# Designing an antibody against a LexA family protein

The target, a LexA family protein from Ralstonia syzygii: MNQKSLPLAGERSACPSFTDKQGQYLAFIWAYHLINGRAPAERDMQRFFGVTAPSVHHMVLNLERDGLLRRQAGIARSIELLVDHNCLPVLQPTQTVITSVLRY

The starting antibody Fv, with heavy and light chains: VH: QVQLQQSAAELARPGASVKMSCKASGYTFAEHAMHWIKQRPGQGLEWIGYILAEYRFIEYNQKFRDKTTLTADKSSSTAYMQLSSLTSEDSAVYYCARNQPFIAGLDYWGQGTLVTVSA VL: QAVVTQESALTTSPGETVTLTCRSSTGAVTDDHQANWVQEKPDHLFTGLIGGTSNRLPGVPARFSGSLIGDKAALTITGAQTEDEAIYFCALWEGGDLVFGGGTKLTVL

Predicted starting complex, target first:
Amino acid sequence: MNQKSLPLAGERSACPSFTDKQGQYLAFIWAYHLINGRAPAERDMQRFFGVTAPSVHHMVLNLERDGLLRRQAGIARSIELLVDHNCLPVLQPTQTVITSVLRY
Amino acid sequence: QVQLQQSAAELARPGASVKMSCKASGYTFAEHAMHWIKQRPGQGLEWIGYILAEYRFIEYNQKFRDKTTLTADKSSSTAYMQLSSLTSEDSAVYYCARNQPFIAGLDYWGQGTLVTVSA
Amino acid sequence: QAVVTQESALTTSPGETVTLTCRSSTGAVTDDHQANWVQEKPDHLFTGLIGGTSNRLPGVPARFSGSLIGDKAALTITGAQTEDEAIYFCALWEGGDLVFGGGTKLTVL
């Protein structure tokens, strides 16, 4: 039902299912770690996705409930992905970039 | 050995656009973010943004969002930066710099591309 | 946007220990700022030294170290050498933007 975000790399069939929106958050979390060497704070996700704090927090809880990440409640930057990065989708960067340009 | 080779100097008129390149070698291009940095003569450095080609992540410094467009071509291991609506304020040397994976650090820098905007 | 401030110039001698500092206008520098240090030598030769406050980048001599001292990020050169004469930039992540300081000209006499 909610399974649209299949990985683009020719990966084994062991990748978990997640929604497109879940996939975008998972990809951001991995990319942030790749760039910075640590998990994002929820405020980093608010800034990147242009959404509210409650929206980010709800998504983080959603991802945790679905077994796609684990975290320590109340501890910033404690997110650990439970999905192999080869299963993650590409970000829809043209849409995000276009939205940023239109803010002009 | 990691190398970042930037394109040749540009001479442009106000209102024009220029597109410069940064060709990477010696590592897996798509898996490292590429930053762009501006240095005006006699001034410090300004961060423009980065692109992470593997996941198509692009982040801009808010100051440069309407000035710059970052793109990348994974097949040629090349990052691009386009400057639009050029003014004299855009005359500078522009650098690409590689993000060290898992360390928030800019380890290797290109040699710079000089852009001169004059009437 | 935050302003990142460095000493404009410092002078040291070969073999001495010198510390360059990096301050944020928004408050104390912490590990969240992930301080970067970059060296510029003549003809725009840039080399990264430190990322993430204290992580020495590959190939950087062990005499370079990064830390937090008080409310500032710091680059310490232990046993300065004549080839360390250069301009040193720090950069801090201030929210989603990387902000460079004005650079410190280090003279080694």
């Amino acid at each position: 039902m909610n399974q649209k975000s299949l990985p683009l790399a020719g990966e084994r069939s062991a990748c978990p299912s997640f929604t497109d929106k879940q996939g975008q958050y998972l990809a951001f979390i991995w990319a942030y770690h790749l760039i910075n060497g640590r998990a994002p704070a929820e405020r980093d996700m608010q800034r990147f996705f242009g959404v509210t704090a409650p929206s980010v927090h709800h998504m983080v809880l959603n991802l945790e409930r679905d077994g796609l990440l684990r975290r320590q409640a109340g501890i910033a930057r404690s997110i650990e992905l439970l999905v192999d990065h080869n299963c993650l989708p590409v970000l829809q960067p043209t849409q995000t970039v276009i939205t940023s340009v239109l803010r002009y | 050995q990691v190398q970042l080779q930037q394109s040749a100097a540009e001479l442009a008129r106000p209102g024009a656009s220029v597109k410069m390149s940064c060709k990477a070698s010696g590592y897996t291009f798509a898996e490292h973010a590429m930053h762009w940095i501006k240095q005006r003569p006699g001034q410090g450095l300004e961060w423009i943004g980065y692109i992470l080609a593997e996941y198509r992540f692009i982040e801009y410094n808010q100051k440069f969002r309407d000035k710059t467009t970052l793109t990348a071509d994974k097949s040629s291991s090349t990052a691009y930066m386009q400057l639009s609506s050029l003014t004299s304020e855009d005359s500078a040397v522009y650098y690409c710099a590689r993000n060290q994976p898992f360390i928030a650090g800019l380890d290797y820098w290109g040699q710079g591309t000089l852009v001169t905007v004059s009437a | 946007q935050a302003v990142v401030t460095q000493e404009s110039a410092l002078t040291t001698s070969p073999g001495e220990t010198v510390t360059l500092t990096c301050r944020s206008s928004t408050g104390a520098v912490t590990d969240d700022h992930q301080a970067n240090w970059v060296q510029e030598k003549p003809d725009h030769l840039f080399t990264g030294l430190i990322g993430g406050t204290s992580n020495r980048l590959p190939g950087v001599p062990a005499r370079f170290s990064g830390s937090l001292i008080g409310d500032k990020a710091a680059l310490t050169i232990t046993g300065a050498q004549t080839e360390d004469e250069a301009i040193y930039f720090c950069a801090l992540w201030e929210g989603g933007d990387l902000v460079f300081g004005g650079g410190t000209k280090l003279t080694v006499l």

The site centres on a target helix carrying Trp30, Ala31, His33, Leu34 and Ile35, which the heavy chain covers with mostly hydrophobic side chains. The light chain meets a polar edge formed by the target's Asn36, Arg38 and Arg77. Antibody residues are labelled heavy or light and numbered sequentially along each chain.

All structures and binding effects described here are computed, not measured.

## Heavy N99I

What happens when isoleucine replaces heavy Asn99 in CDR-H3? The variant ranks far lower than the start. Asparagine lies against target Ile35 and hydrogen-bonds to its backbone. An isoleucine side chain cannot make that bond, which may explain why no reliable pose emerges.

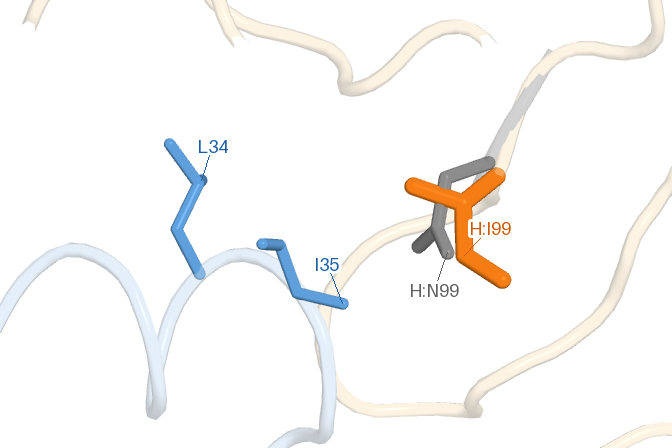
Heavy N99I overlaid on the earlier pose near target Leu34 and Ile35, with the old side chain gray, the new one orange and target residues blue. Each close-up shows one of several predicted models, with close polar atoms joined by dashes; only those that persist from model to model count as bonds in the text.

## Heavy L52N

How does asparagine fare at heavy Leu52 in CDR-H2? It is predicted to diminish binding sharply. Leucine nestles against target Ala31, Leu34 and Ile35, while the variant's placement is uncertain. A polar amide probably suits this greasy patch poorly.

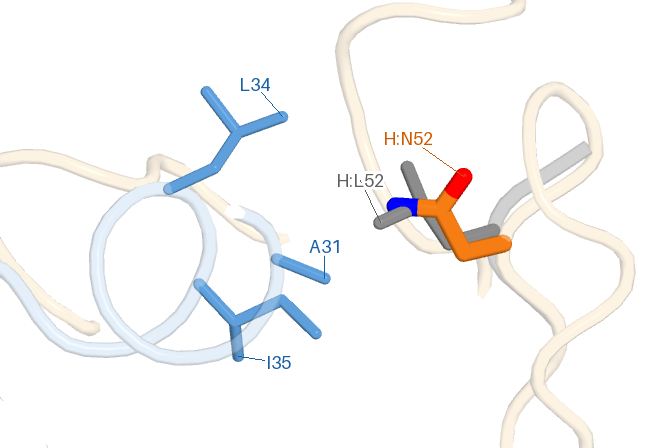
Heavy L52N overlaid on the earlier pose, with target Ala31, Leu34 and Ile35.

## Heavy F102V

Can valine stand in for heavy Phe102 in CDR-H3? This variant ranks lower. Phenylalanine rests on target Trp30, His33 and Leu34, and its backbone hydrogen-bonds to that of Leu34. Valine, apparently too short, keeps no lasting contact. The antibody shifts, and heavy Tyr55 now touches target Leu34.

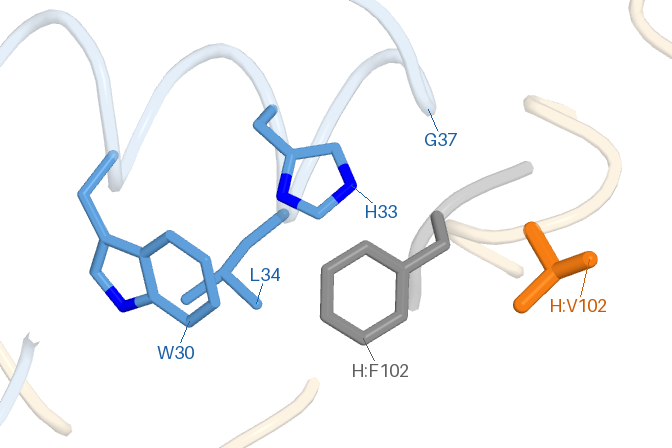
Heavy F102V beside target Trp30, His33, Leu34 and Gly37.

## Heavy F102P + light D32N

What does proline at heavy 102 do alongside asparagine at light 32 in CDR-L1? The pair ranks much lower, with no dependable pose. Proline lacks both the aromatic ring and a backbone NH. Asparagine removes the charge behind light Asp32's salt bridges to target Arg38 and Arg77. Either loss could be responsible.

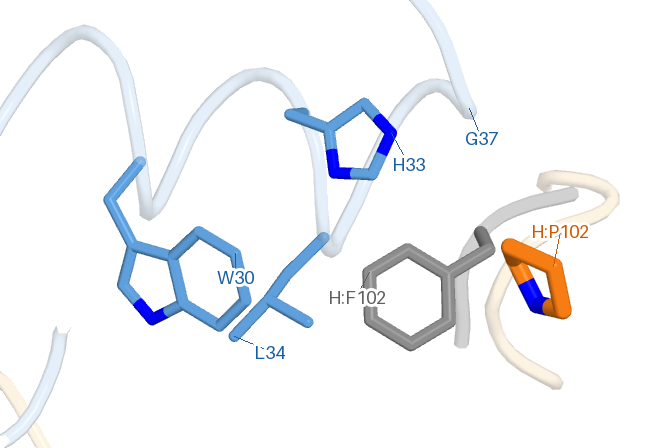
Heavy F102P with target Trp30, His33, Leu34 and Gly37.

## Heavy Y55L + heavy F102K

What if heavy Tyr55 in CDR-H2 becomes leucine and heavy Phe102 becomes lysine? Together they are predicted to diminish binding. Leucine lies against target Ala27, Trp30 and Ala31 but loses tyrosine's hydrogen bond to Trp30 and its backbone bond with Leu91. Lysine finds no stable partner.

As the pose moves, heavy Asn99 and Pro101 reach target Leu34, but heavy Ala33 and Leu52 leave target Ile35, and heavy Phe57 leaves target Phe28. Both lost rings may contribute.

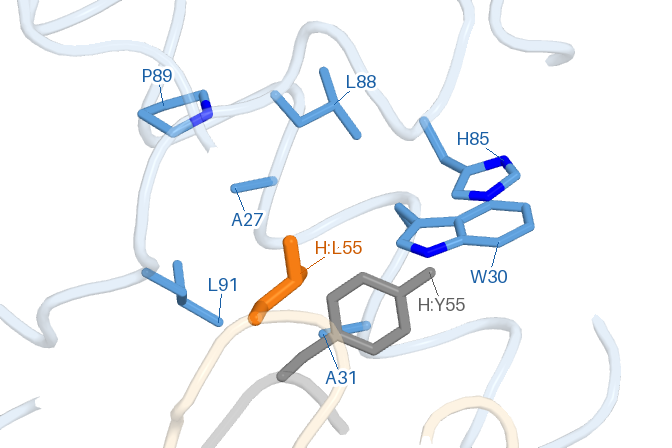
Heavy Y55L among target residues including Ala27, Trp30, Ala31 and Leu91.

## Heavy F102Y + light G96L

How does tyrosine at heavy 102 combine with leucine at light 96 in CDR-L3? The combination ranks lower. In a shifted pose, tyrosine keeps target His33, Leu34 and the backbone bond, but trades Trp30 for Gly37. Light Gly96 only grazes target Arg47, whereas leucine presses on Asp44, Arg47 and Phe48. Hydrophobic bulk may be unwelcome beside those charges, though this variant cannot separate the two mutations.

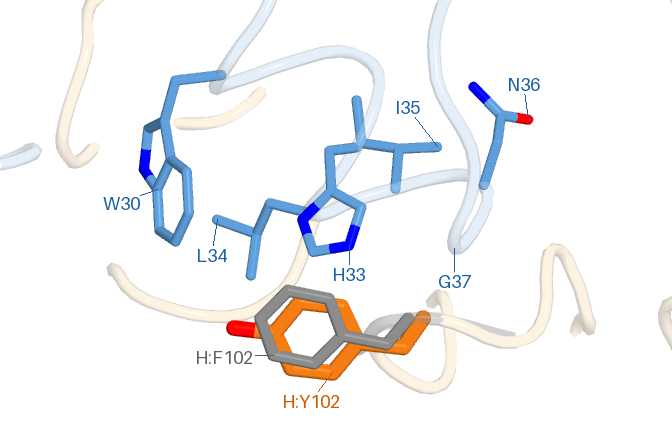
Heavy F102Y near target Trp30, His33, Leu34 and Gly37.

## Heavy I103A

What comes of trimming heavy Ile103 in CDR-H3 to alanine? The ranking is essentially unchanged. Isoleucine merely brushes target Ile35, Asn36 and Gly37, and alanine brushes only Ile35. Heavy Phe102 gains contact with target Gly37, and heavy Ala104 gains a backbone bond with target Ile35. The larger side chain seems dispensable, but the mutation is not kept.

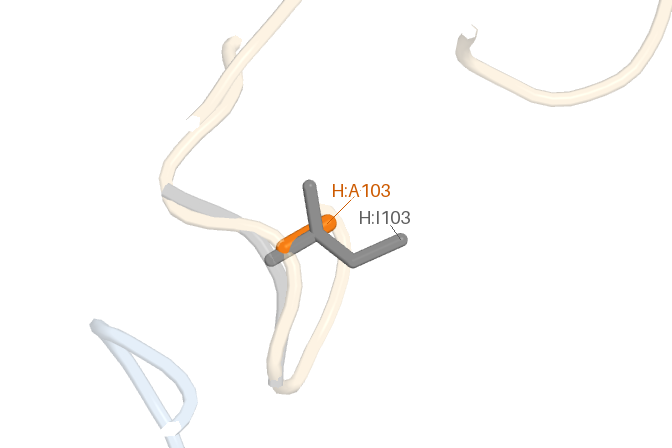
Heavy I103A, with no target residue near enough to be drawn.

## Heavy L52M

Does methionine serve in place of heavy Leu52? It is predicted to diminish binding. It still touches target Leu34 and Ile35 but loses Ala31. Given the asparagine result, this position seems to need both hydrophobicity and leucine's branched shape.

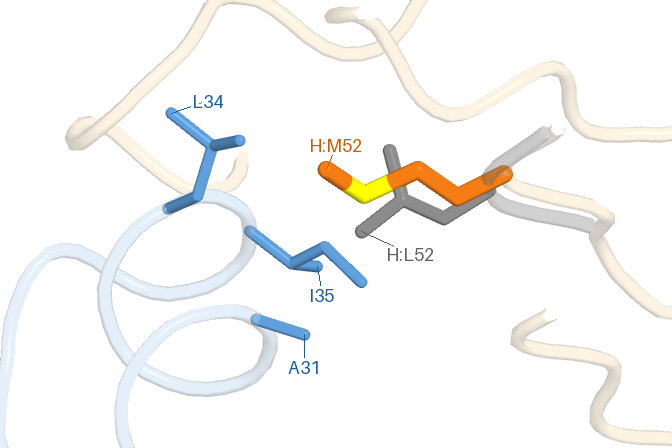
Heavy L52M with target Ala31, Leu34 and Ile35.

## Heavy F102Y + light D31Q

What happens when tyrosine at heavy 102 is paired with glutamine at light 31 in CDR-L1? The variant ranks about level with the start, which remains the best design so far. Tyrosine again exchanges target Trp30 for Gly37, and the shifted pose lets heavy Tyr55 hydrogen-bond to target His85. Light 31 only skims target Arg38, before and after.

Tyrosine therefore looks tolerable, pointing to light G96L as the earlier liability, unless glutamine compensates here.

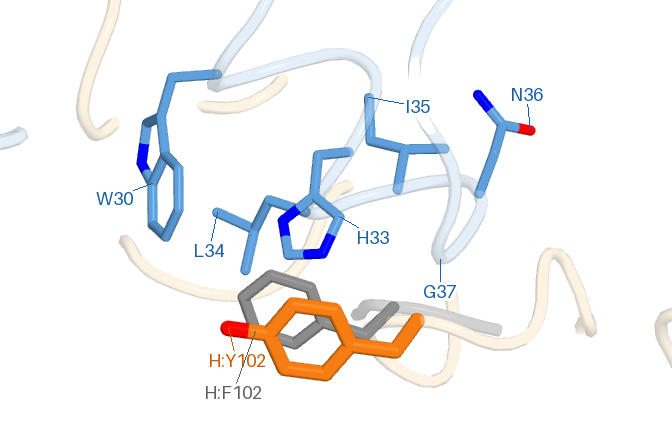
Heavy F102Y beside target Trp30, His33, Leu34 and Gly37.

## Heavy P101L

How does leucine fare at heavy Pro101 in CDR-H3? It is predicted to boost binding, and this variant becomes the best design so far. Both residues make only glancing contact with target Leu34, which now meets heavy Tyr55 instead of heavy Leu52. These contacts do not explain the gain; removing proline may let the loop settle more comfortably.

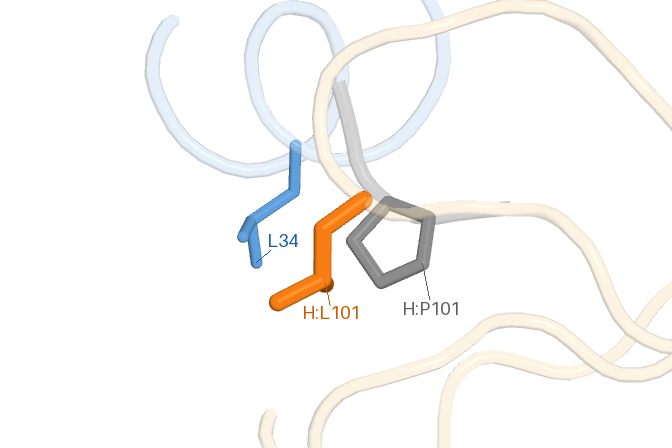
Heavy P101L next to target Leu34.

## Heavy L52P + heavy F102V

With heavy Leu101 in place, what do proline at heavy 52 and valine at heavy 102 do? They rank far below the best design so far, and no trustworthy pose is found. Leucine's contacts with target Ala31 and Ile35 are at stake, along with phenylalanine's hold on Trp30, His33 and Leu34. Valine alone was already costly, and proline may also distort CDR-H2.

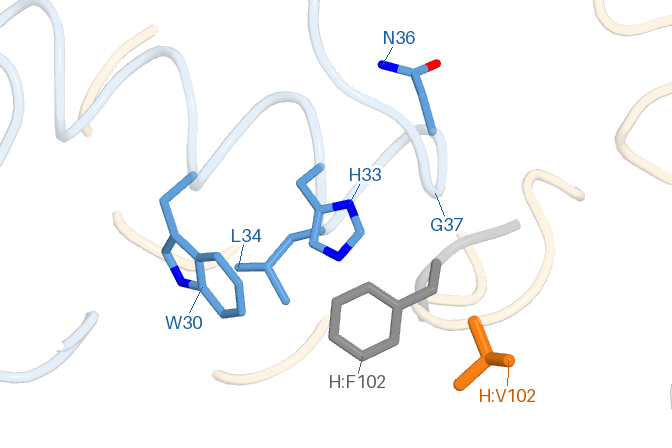
Heavy F102V overlaid on the earlier pose, near target Trp30, His33 and Leu34.

## Heavy N99V

What about valine at heavy Asn99? Binding is predicted to diminish greatly, and the pose is uncertain. Like isoleucine, valine has no side-chain group to bond with the backbone of target Ile35. That two sizes of hydrophobic residue fare alike suggests the amide is what matters.

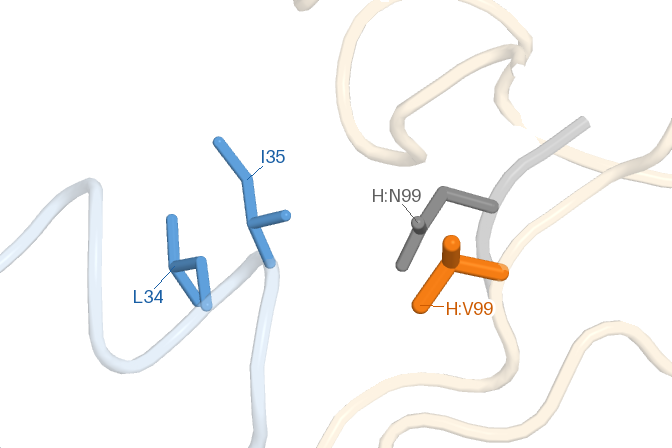
Heavy N99V with target Leu34 and Ile35.

## Heavy E59K

What follows from reversing the charge of heavy Glu59 in CDR-H2? The variant ranks much lower and has no convincing placement. Glutamate's only clear contact is with target Phe48, which hardly explains so large an effect. Lysine may be repelled by neighbouring target Arg47.

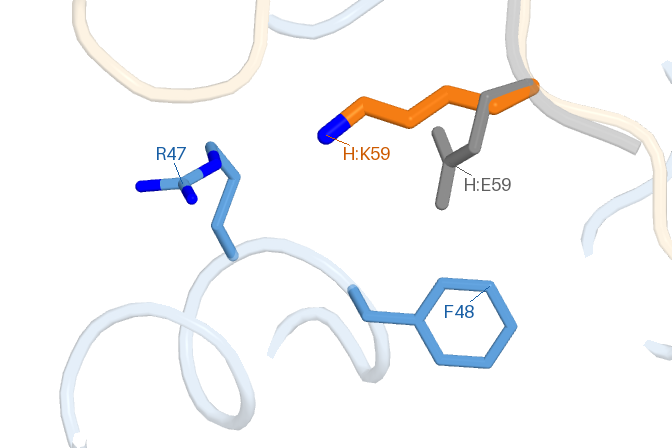
Heavy E59K overlaid on the earlier pose, with target Arg47 and Phe48.

## Heavy F102L + light G96V

How does leucine at heavy 102 work with valine at light 96? The pair is predicted to diminish binding steeply. Leucine retains target His33, Leu34 and the backbone bond, swapping Trp30 for Gly37. Valine, like glycine, scarcely reaches target Arg47. These modest changes do not account for the drop. The missing ring or the loss of glycine's flexibility could contribute.

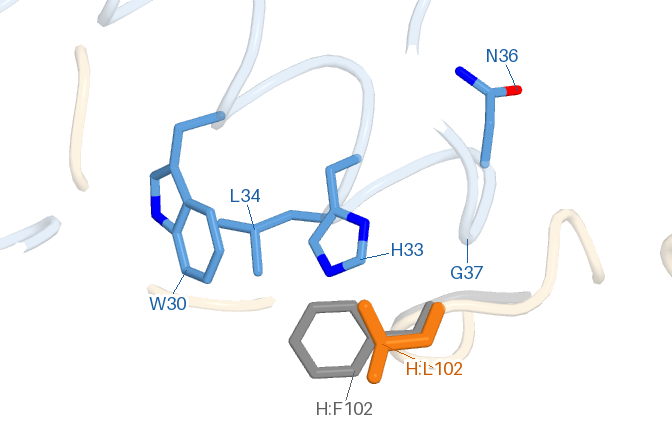
Heavy F102L near target Trp30, His33, Leu34 and Gly37.

## Heavy N99W + heavy F102R

What do tryptophan at heavy 99 and arginine at heavy 102 do together? This variant ranks far lower, without a credible pose. Tryptophan is probably too bulky to reproduce asparagine's bond to target Ile35. Arginine puts a charge where a ring lay against target Trp30 and Leu34. Their separate effects are unknown.

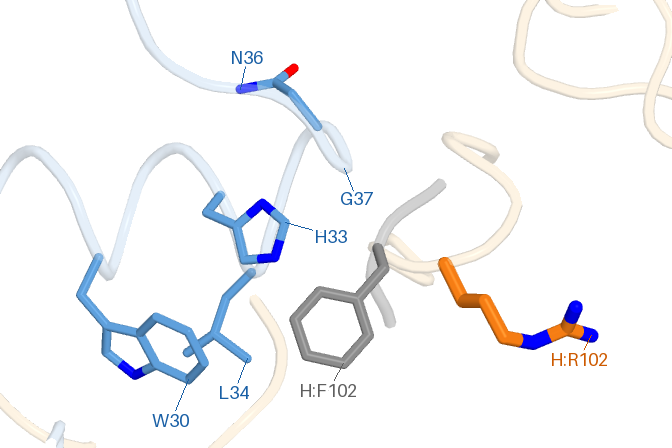
Heavy F102R overlaid on the earlier pose, beside target Trp30, His33 and Leu34.

## Heavy Y50V + light G95D

What happens with valine at heavy 50 in CDR-H2 and aspartate at light 95 in CDR-L3? The variant ranks higher, and both mutations are kept. Light Gly95 offers target Arg47 a backbone hydrogen bond, whereas aspartate forms salt bridges with both Arg43 and Arg47. Light Asp32 gives up a bridge to target Arg43.

Valine loses heavy Tyr50's contact with target Ile35, while heavy Leu52 regains target Leu34. Charge pairing is a plausible source of the gain, but neither mutation is tested alone.

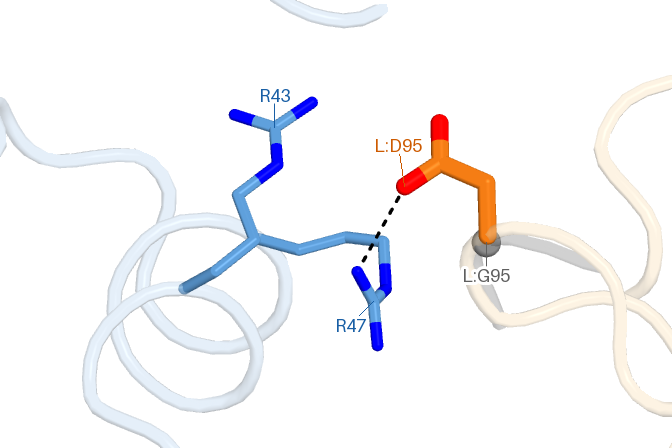
Light G95D with target Arg43 and Arg47.

## The resulting design

The best design overall carries heavy Y50V + heavy P101L + light G95D. It ranks far higher than the start, and its interface is predicted with confidence.

Its sequence: VH: QVQLQQSAAELARPGASVKMSCKASGYTFAEHAMHWIKQRPGQGLEWIGVILAEYRFIEYNQKFRDKTTLTADKSSSTAYMQLSSLTSEDSAVYYCARNQLFIAGLDYWGQGTLVTVSA VL: QAVVTQESALTTSPGETVTLTCRSSTGAVTDDHQANWVQEKPDHLFTGLIGGTSNRLPGVPARFSGSLIGDKAALTITGAQTEDEAIYFCALWEDGDLVFGGGTKLTVL

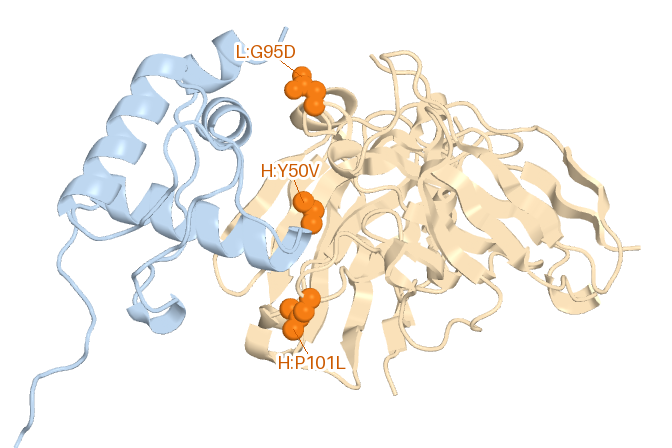
The whole final complex, with the target pale blue, the antibody pale orange and side chains that differ from the start as orange spheres.

## What this target wants from a binder

The predictions favor close hydrophobic cover of the target helix. That means leucine at heavy 52 against target Ala31, Leu34 and Ile35, and an aromatic ring at heavy 102 against target His33 and Leu34. Heavy Tyr55 engages target Trp30 and Leu91, while heavy Phe57, never varied, spans target Phe28 to Phe48. Within this patch, heavy 99 appears to need asparagine to bond with the backbone of target Ile35. Leucine is preferred over proline at heavy 101, and heavy 103 can be small.

Around the edge, the predictions favor acidic residues: light Asp32 facing target Arg38 and Arg77, light Asp95 facing target Arg43 and Arg47, and glutamate at heavy 59. The two aspartates are supported only by contacts and paired mutations.

The predictions disfavor hydrophobic replacements at heavy 99, polar or differently shaped residues at heavy 52, non-aromatic residues at heavy 102, lysine at heavy 59 and, less certainly, hydrophobic bulk at light 96.